Client: My starting design is a 64-residue minibinder against a C-type lectin domain-containing protein from Branchiostoma floridae. How does it sit?

Target: MYHGICYKAFKTGKTFSDAAAACREDGGTLAMPRHAGTNYFLISLYRKSVSYGGHFWFGLHDQREEGSFEWVDGSALGTYNSWGPGEPSNTGGKEDCVCYYVYWNKWHDYPCDKAFSFICQAFPGLP

Starting binder: DFFNIDVSKFSAKELEIMIKIFGNIFLDIFDLYIESGESPKYIEMLERLDRFLTRLQIEFKKKQ

In silico complex, binder last:
Amino acid sequence: MYHGICYKAFKTGKTFSDAAAACREDGGTLAMPRHAGTNYFLISLYRKSVSYGGHFWFGLHDQREEGSFEWVDGSALGTYNSWGPGEPSNTGGKEDCVCYYVYWNKWHDYPCDKAFSFICQAFPGLP
Amino acid sequence: DFFNIDVSKFSAKELEIMIKIFGNIFLDIFDLYIESGESPKYIEMLERLDRFLTRLQIEFKKKQ
């Protein structure tokens, strides 16, 4: 839990869309790190919860319009980002989904059909 | 200051190891920051370490 939001890391590899669907079935969405604090909280959570190495999906993409990144709730990216050096690269013109690479501690755009771990967010508990 | 050293002298393999080690140190300090209730006393160290990690990553990418 971080600033009133629950986050859960899932080791099972899923494509971006399948991970998003799994988060919705769990009552939330893919995590949306809009600020530096949330961004590093997700990385720290992944390090603690999932085994060594790899990538994880979070809820940023430009699938609707190339070059226009937006969160899975439809809001625009805004001013905060954590792109790695030379990112977003759009290698091959099909890197429309954003993942986090554990050793890089930075955002990287990647093909949406790759299967990675992922982090969901939701408000805690029931009413 | 250690975080101002010339990183261009390190090999790609050495840089990769350094990125892993200092990335974990950053996250350890971040965890302390959270446990303290986000005390501002950790912010300068986190920023310096982030800049150092960025320099390592840029240099590593040059040697790919």

Consultant: All structures and binding outcomes here are computed, not measured. The binder's first helix lies along the target helix bearing Tyr40 and Arg47, and its second reaches target Pro85, Trp104 and Lys106. Every change is to the binder, and each step is compared with the baseline, the best design so far.

Client: Rate this step: phenylalanine 30 to histidine, aspartate 31 to asparagine and aspartate 50 to tyrosine. Phe30 packs on target Gly37, Tyr40 and Phe41, Asp31 bonds to Ser44, Arg47 and Lys48, and Asp50 to Tyr40 and Lys106.

Consultant: Very harmful, the prediction says, with no reliable pose. Losing a greasy ring and two salt-bridging acids together may explain it.

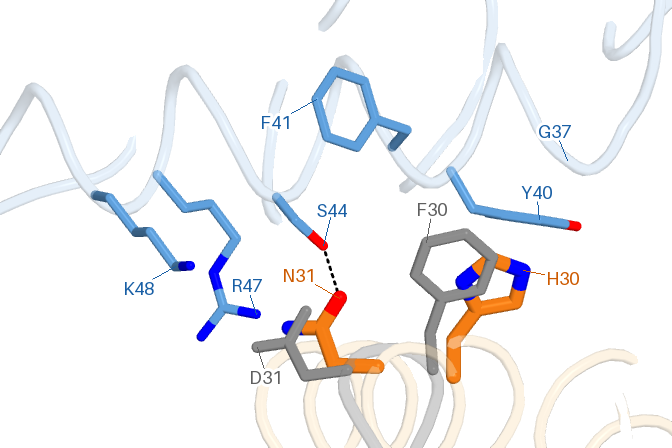
Phenylalanine 30 to histidine and aspartate 31 to asparagine near target Tyr40, Phe41 and Arg47, with old side chains gray, new ones orange and target residues blue. Each close-up shows one of several predicted models, with close polar atoms joined by dashes; the text goes by what most predictions agree on, which may be fewer bonds.

Client: Are aspartate 28 to asparagine, leucine 53 to proline and isoleucine 58 to methionine likely to harm binding? Asp28 pairs with target Arg47, Leu53 grazes Asn105, and Ile58 rests on Pro85.

Consultant: Yes, predicted binding falls, and the pose is uncertain. Asparagine lacks the charge, and proline may disrupt the second helix.

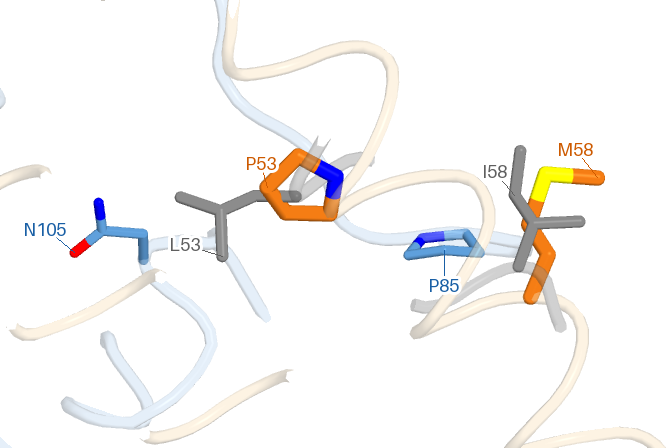
Isoleucine 58 to methionine and leucine 53 to proline, with target Pro85 and Asn105.

Client: Tighter, looser or the same with phenylalanine 26 to leucine, phenylalanine 30 to aspartate and glutamine 57 to leucine? Both rings touch target Tyr40; Gln57 touches Pro85 and hydrogen-bonds to Trp104's backbone.

Consultant: Much looser in the model, with no dependable placement. Aspartate probably suits the aromatic patch poorly, and leucine cannot supply glutamine's hydrogen bond.

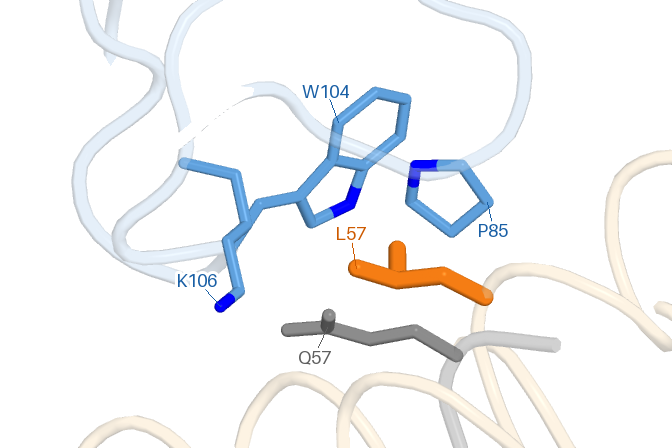
Glutamine 57 to leucine, with target Pro85, Trp104 and Lys106.

Client: Would phenylalanine 26 to asparagine, leucine 27 to tyrosine and aspartate 50 to leucine hurt the interaction? Phe26 and Asp50 meet target Tyr40; Leu27 lies against Ile43, Ser44 and Arg47.

Consultant: Yes, it is expected to suffer badly, and no convincing pose emerges. Tyr40 may lose two partners while tyrosine crowds leucine's space.

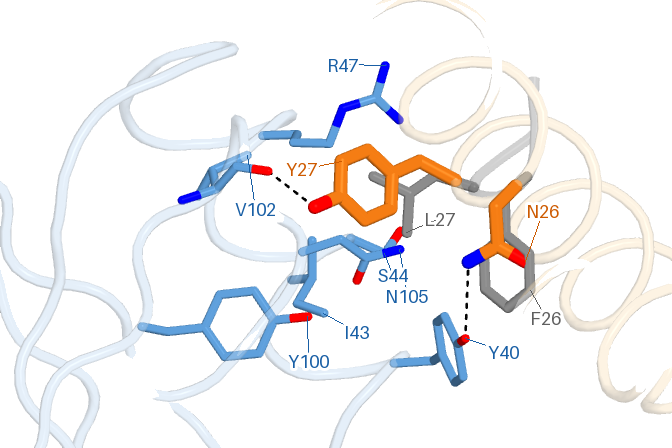
Leucine 27 to tyrosine and phenylalanine 26 to asparagine, with target Tyr40, Ile43 and Arg47.

Client: Is the binder less sticky with asparagine 24 to tyrosine, phenylalanine 26 to leucine and leucine 27 to tryptophan? Asn24 hydrogen-bonds to target Arg47, beside Leu27, and Phe26 leans on Tyr40.

Consultant: Yes, less sticky by prediction, with its placement unresolved. Two bulky rings may not fit around Arg47.

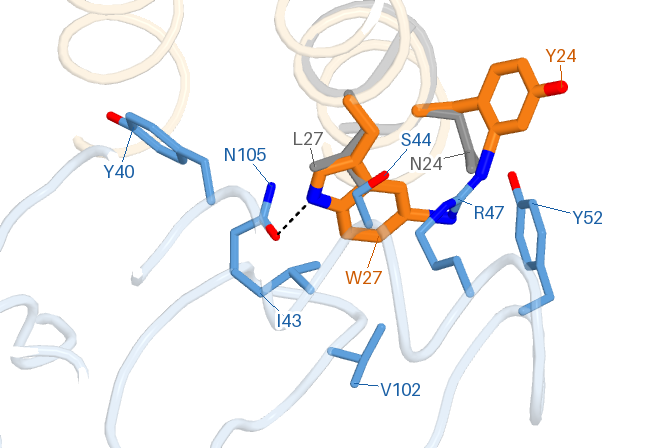
Leucine 27 to tryptophan and asparagine 24 to tyrosine, with target Ile43, Arg47 and Tyr52.

Client: Explain what aspartate 1 to serine and lysine 61 to valine do. Asp1 has no steady partner; Lys61 packs on target Pro85, bonds to its backbone and pairs with Glu87.

Consultant: They enhance predicted binding and become the baseline. Ser1 stays free, while Val61 packs on target Trp104. Binder Asn24 gains a backbone hydrogen bond with Tyr52, and Gln57 contacts Lys106. Covering tryptophan may outweigh an exposed salt bridge, though neither change is tested alone.

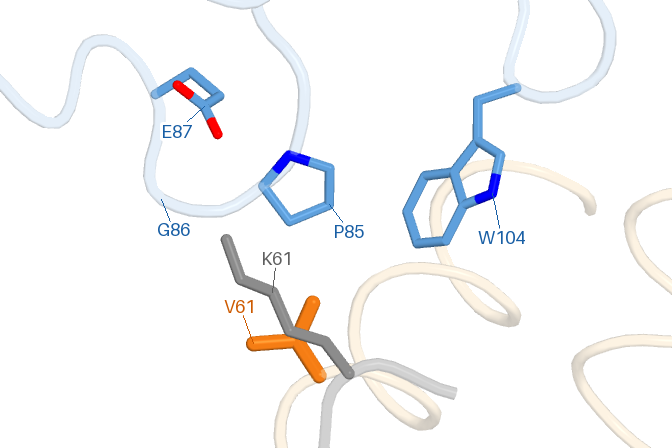
Lysine 61 to valine, with target Pro85, Glu87 and Trp104.

Client: Rate lysine 20 to proline, glycine 23 to alanine and threonine 54 to asparagine. Lys20 rests on target Tyr103, Gly23 skims Tyr52, Tyr103 and Asn105, and Thr54 hydrogen-bonds to Lys106.

Consultant: Beneficial, as modelled, so all three carry forward. Pro20 and Asn54 keep those partners, and Ala23's backbone bonds to target Asn105. Binder Asn24 loses Tyr52, and Asp50 its bridge to Lys106. Alanine may steady the helix and proline suit a flat ring, but their shares are unknown.

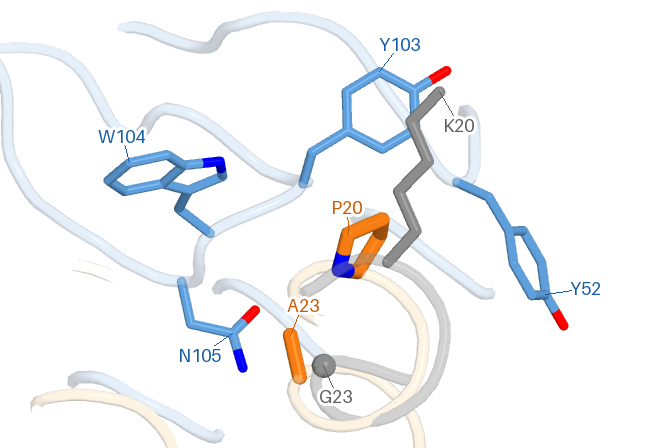
Glycine 23 to alanine and lysine 20 to proline, with target Tyr103, Trp104 and Asn105.

Client: Are phenylalanine 26 to leucine and aspartate 28 to glutamate likely to be harmful? Their present partners are target Tyr40 and Arg47, respectively.

Consultant: Yes, likely harmful by the model. Both contacts survive, but binder Glu38 loses its hydrogen bond to target Tyr2. Leucine may cover Tyr40 less well; the contacts explain little more.

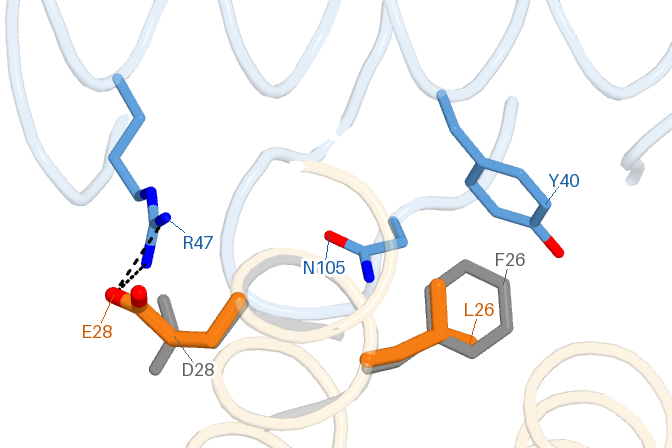
Phenylalanine 26 to leucine and aspartate 28 to glutamate, with target Tyr40 and Arg47.

Client: Your verdict on alanine 23 to asparagine and valine 61 to alanine? Ala23's backbone bonds to target Asn105, and Val61 covers Pro85 and Trp104.

Consultant: Far looser, by prediction. Asn23 bonds to target Tyr103's backbone and presses on Trp104 and Asn105, while Ala61 reaches only Pro85. Binder Leu27, Gln57 and Ile58 also lose contacts, suggesting that the larger residue 23 nudges the helices away.

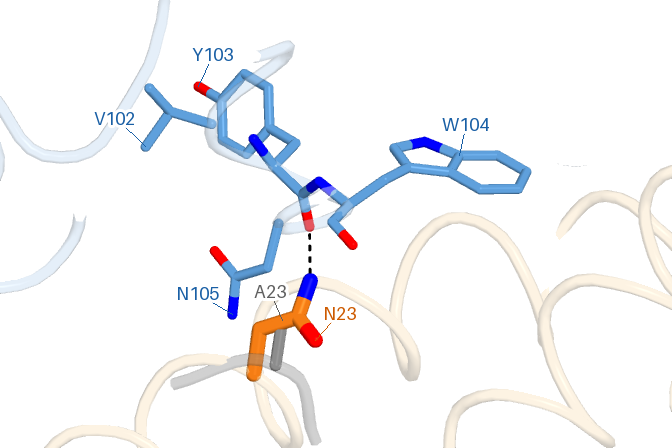
Alanine 23 to asparagine, with target Tyr103, Trp104 and Asn105.

Client: Would isoleucine 19 to glutamate, leucine 27 to methionine and aspartate 31 to methionine hurt? Ile19 touches target Trp104, Leu27 sits among Tyr40, Ile43, Arg47 and Asn105, and Asp31 bridges Arg47 and Lys48.

Consultant: Yes, severely in the prediction, leaving no trustworthy pose. Putting charge against tryptophan while removing it beside two basic residues probably mismatches both patches.

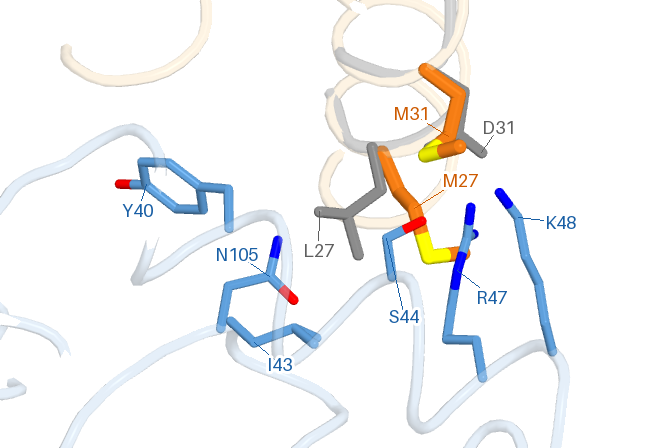
Leucine 27 to methionine and aspartate 31 to methionine, laid onto the earlier design's pose, with target Ile43, Arg47 and Lys48.

Client: Does stickiness drop with aspartate 31 to glutamate and glutamine 57 to asparagine? Asp31 bonds to target Ser44, Arg47 and Lys48, and Gln57 to Lys106 and Trp104's backbone.

Consultant: Yes, predicted stickiness drops sharply, and the pose is unclear. Both changes preserve chemistry but alter length, so reach probably matters.

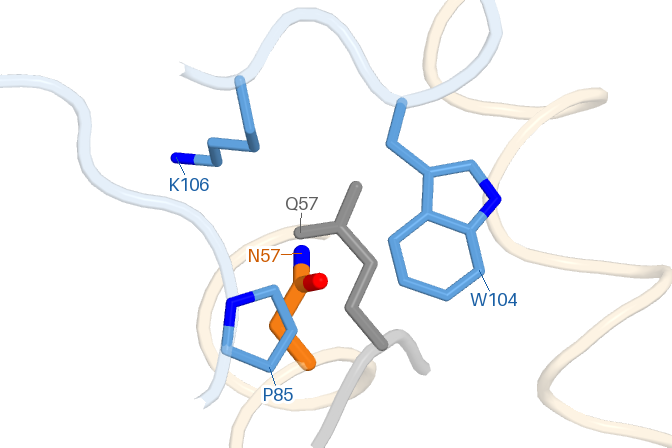
Glutamine 57 to asparagine, with target Pro85, Trp104 and Lys106.

Client: What comes of asparagine 24 to glutamate, leucine 27 to glycine, aspartate 28 to tyrosine and glutamate 38 to serine? The first three contact target Arg47; Glu38 hydrogen-bonds to Tyr2 and His3.

Consultant: They impair modelled binding. Glu24 and Gly27 only brush target Arg47, Tyr28 and Ser38 find no steady partner, and binder Asp31 loses its Arg47 bridge. Leaving that arginine unsupported is a plausible cause.

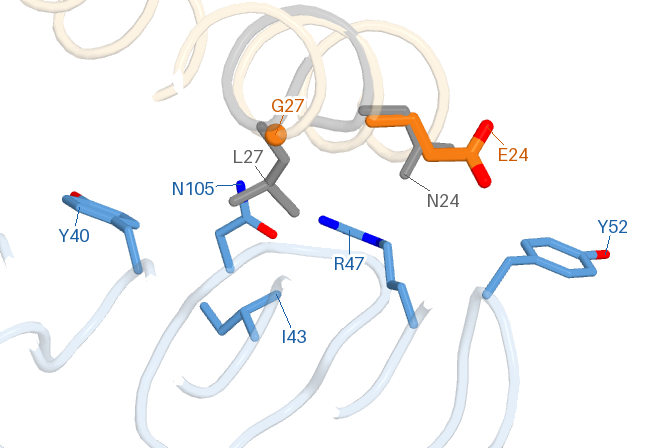
Leucine 27 to glycine and asparagine 24 to glutamate, with target Ile43, Arg47 and Tyr52.

Client: Rate leucine 27 to valine, phenylalanine 30 to leucine, glutamate 38 to arginine and phenylalanine 60 to isoleucine. Leu27 and Phe30 flank target Tyr40, Glu38 holds Tyr2 and His3, and Phe60 meets Trp104.

Consultant: Most likely very harmful; the model settles on no pose. Three smaller hydrophobic side chains may leave gaps, and arginine cannot accept glutamate's hydrogen bonds.

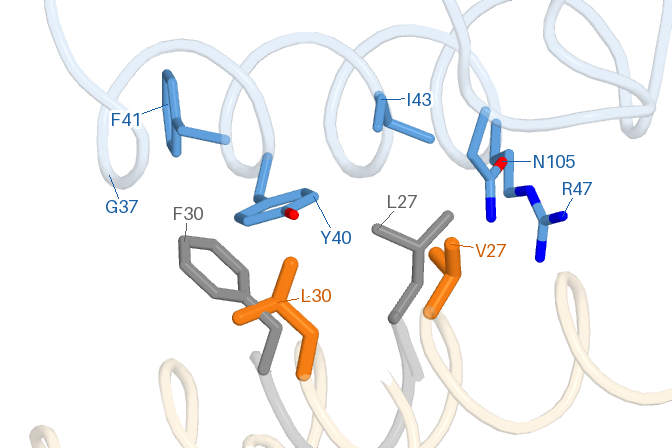
Leucine 27 to valine and phenylalanine 30 to leucine, with target Tyr40, Phe41 and Ile43.

Client: Is harm likely from asparagine 24 to glutamine, phenylalanine 26 to tyrosine, phenylalanine 30 to proline and isoleucine 58 to threonine? Asn24 bonds to target Arg47, both rings touch Tyr40, and Ile58 touches Pro85.

Consultant: Yes, great harm is predicted, without a credible pose. Proline removes a ring and may kink the first helix, though the other changes could contribute.

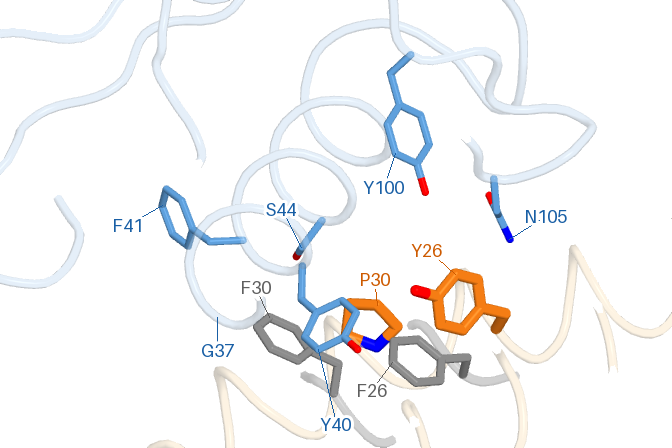
Phenylalanine 30 to proline and phenylalanine 26 to tyrosine, with target Gly37, Tyr40 and Phe41.

Client: Tighter, looser or the same with lysine 13 to arginine, leucine 49 to isoleucine, aspartate 50 to glutamate and leucine 53 to asparagine? Lys13 and Leu49 lack steady partners, Asp50 hydrogen-bonds to target Tyr40, and Leu53 skims Trp104, Asn105 and Lys106.

Consultant: Tighter in the model, making this the baseline. Glu50 keeps the bond and also packs on target Tyr40. Asn53 grazes Trp104, Arg13 and Ile49 stay uninvolved, and binder Gln57 loses its hydrogen bond to Lys106. Glutamate's extra reach may help, but it isn't isolated.

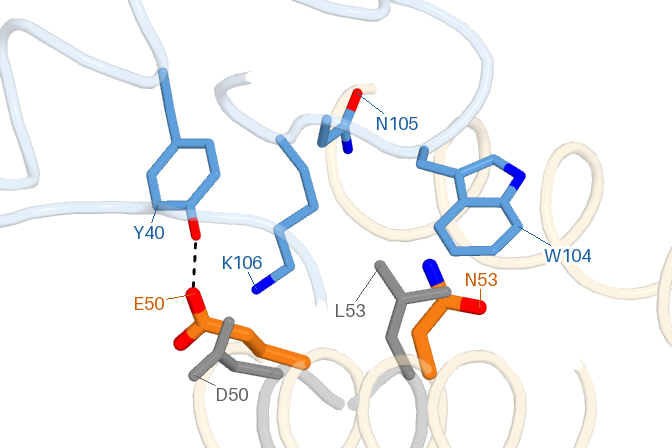
Aspartate 50 to glutamate and leucine 53 to asparagine, with target Tyr40, Trp104 and Lys106.

Client: Would proline 20 to arginine, phenylalanine 26 to histidine, glutamate 38 to aspartate and phenylalanine 60 to arginine hurt? In order, they touch target Tyr103, Tyr40, Tyr2 with His3, and Trp104.

Consultant: Yes, a large loss is expected. Arg20, His26 and Arg60 keep their partners, but Asp38 only brushes target His3. Polar side chains probably cover these rings less favorably, and aspartate seems too short.

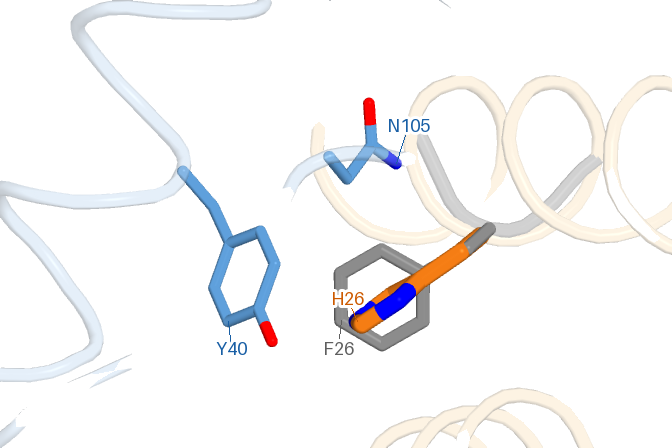
Phenylalanine 26 to histidine, with target Tyr40 and Asn105.

Client: Is it less sticky with proline 20 to lysine and valine 61 to lysine? Pro20 rests on target Tyr103, and Val61 on Pro85 and Trp104.

Consultant: Yes, computed stickiness declines. The restored lysines touch target Tyr103 and Pro85, but position 61 loses Trp104, and binder Leu27 loses Tyr40. That fits a preference for compact nonpolar residues at one or both positions.

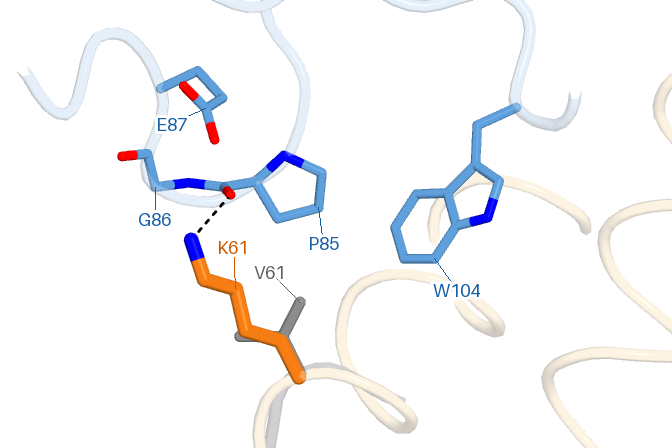
Valine 61 to lysine, with target Pro85, Glu87 and Trp104.

Client: Explain the effect of isoleucine 19 to leucine and aspartate 31 to glutamate. Ile19 packs on target Trp104; Asp31 bonds to Ser44 and bridges Arg47 and Lys48.

Consultant: They weaken predicted binding. Leu19 keeps its partner and Glu31 keeps target Ser44 and Arg47, but it merely packs on Lys48. Binder Leu27 also loses Tyr40. The shorter acid seems better placed to reach both positive charges.

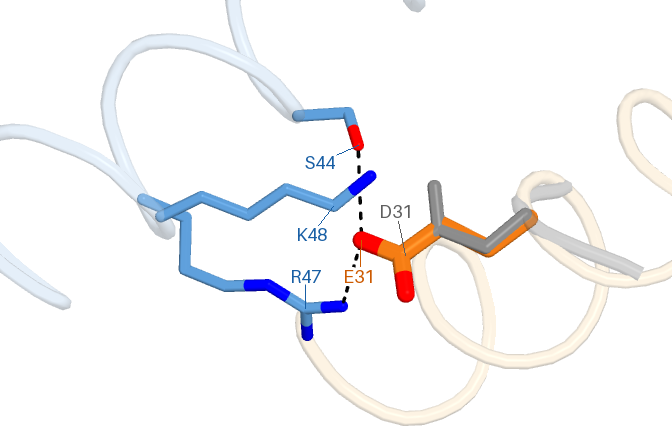
Aspartate 31 to glutamate, with target Ser44, Arg47 and Lys48.

Client: Rate aspartate 28 to glutamate and asparagine 53 to arginine. Asp28 pairs with target Arg47, and Asn53 lightly touches Trp104.

Consultant: Strongly harmful, by prediction. Glu28 keeps its bridge. Arg53 bonds to target Trp104's backbone and packs on Asn105, but brings positive charge near Lys106. Binder Glu50 gains a bridge to Lys106, while Ala23 loses Trp104. Repulsion or crowding may outweigh the gains, though Glu28 also appears in an earlier losing step.

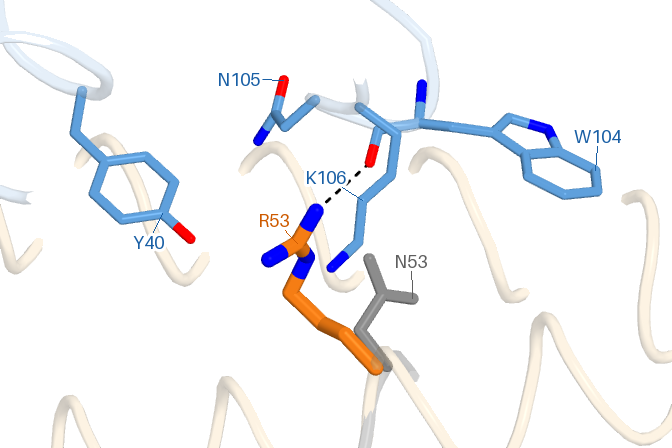
Asparagine 53 to arginine, with target Trp104, Asn105 and Lys106.

Client: Which design is best overall?

Consultant: The baseline with Ser1, Arg13, Pro20, Ala23, Ile49, Glu50, Asn53, Asn54 and Val61. Its predicted binding is far better than the start's, with a confidently modelled interface.

Final binder: SFFNIDVSKFSARELEIMIPIFANIFLDIFDLYIESGESPKYIEMLERIERFNNRLQIEFVKKQ

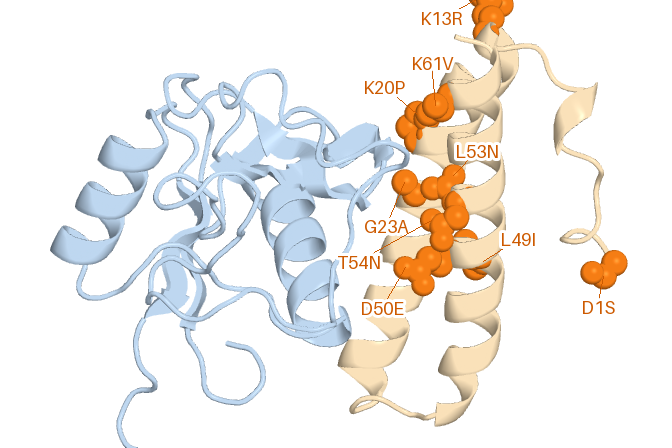
The final complex, with the target pale blue, the binder pale orange and side chains differing from the start as orange spheres.

Client: What does this target want from a binder?

Consultant: The predictions favor nonpolar cover for its rings, though the grouped changes make each assignment an inference. Binder Phe26, Leu27 and Phe30 surround target Tyr40, with Glu50 adding a hydrogen bond. Binder Ile19, a small Ala23, Phe60 and Val61 cover target Trp104, while Pro20 meets Tyr103 and Ile58 meets Pro85.

They also favor polar partners of matching length: binder Asn24, Asp28 and Asp31 around target Arg47, with Asp31 also reaching Lys48; Glu38 for Tyr2 and His3; Gln57 for Trp104's backbone; and Asn54 for Lys106.

They disfavor resizing binder Leu27, replacing the interface phenylalanines, removing or lengthening the acids at 28 and 31, placing proline at 30 or 53, and adding positive charge beside target Lys106.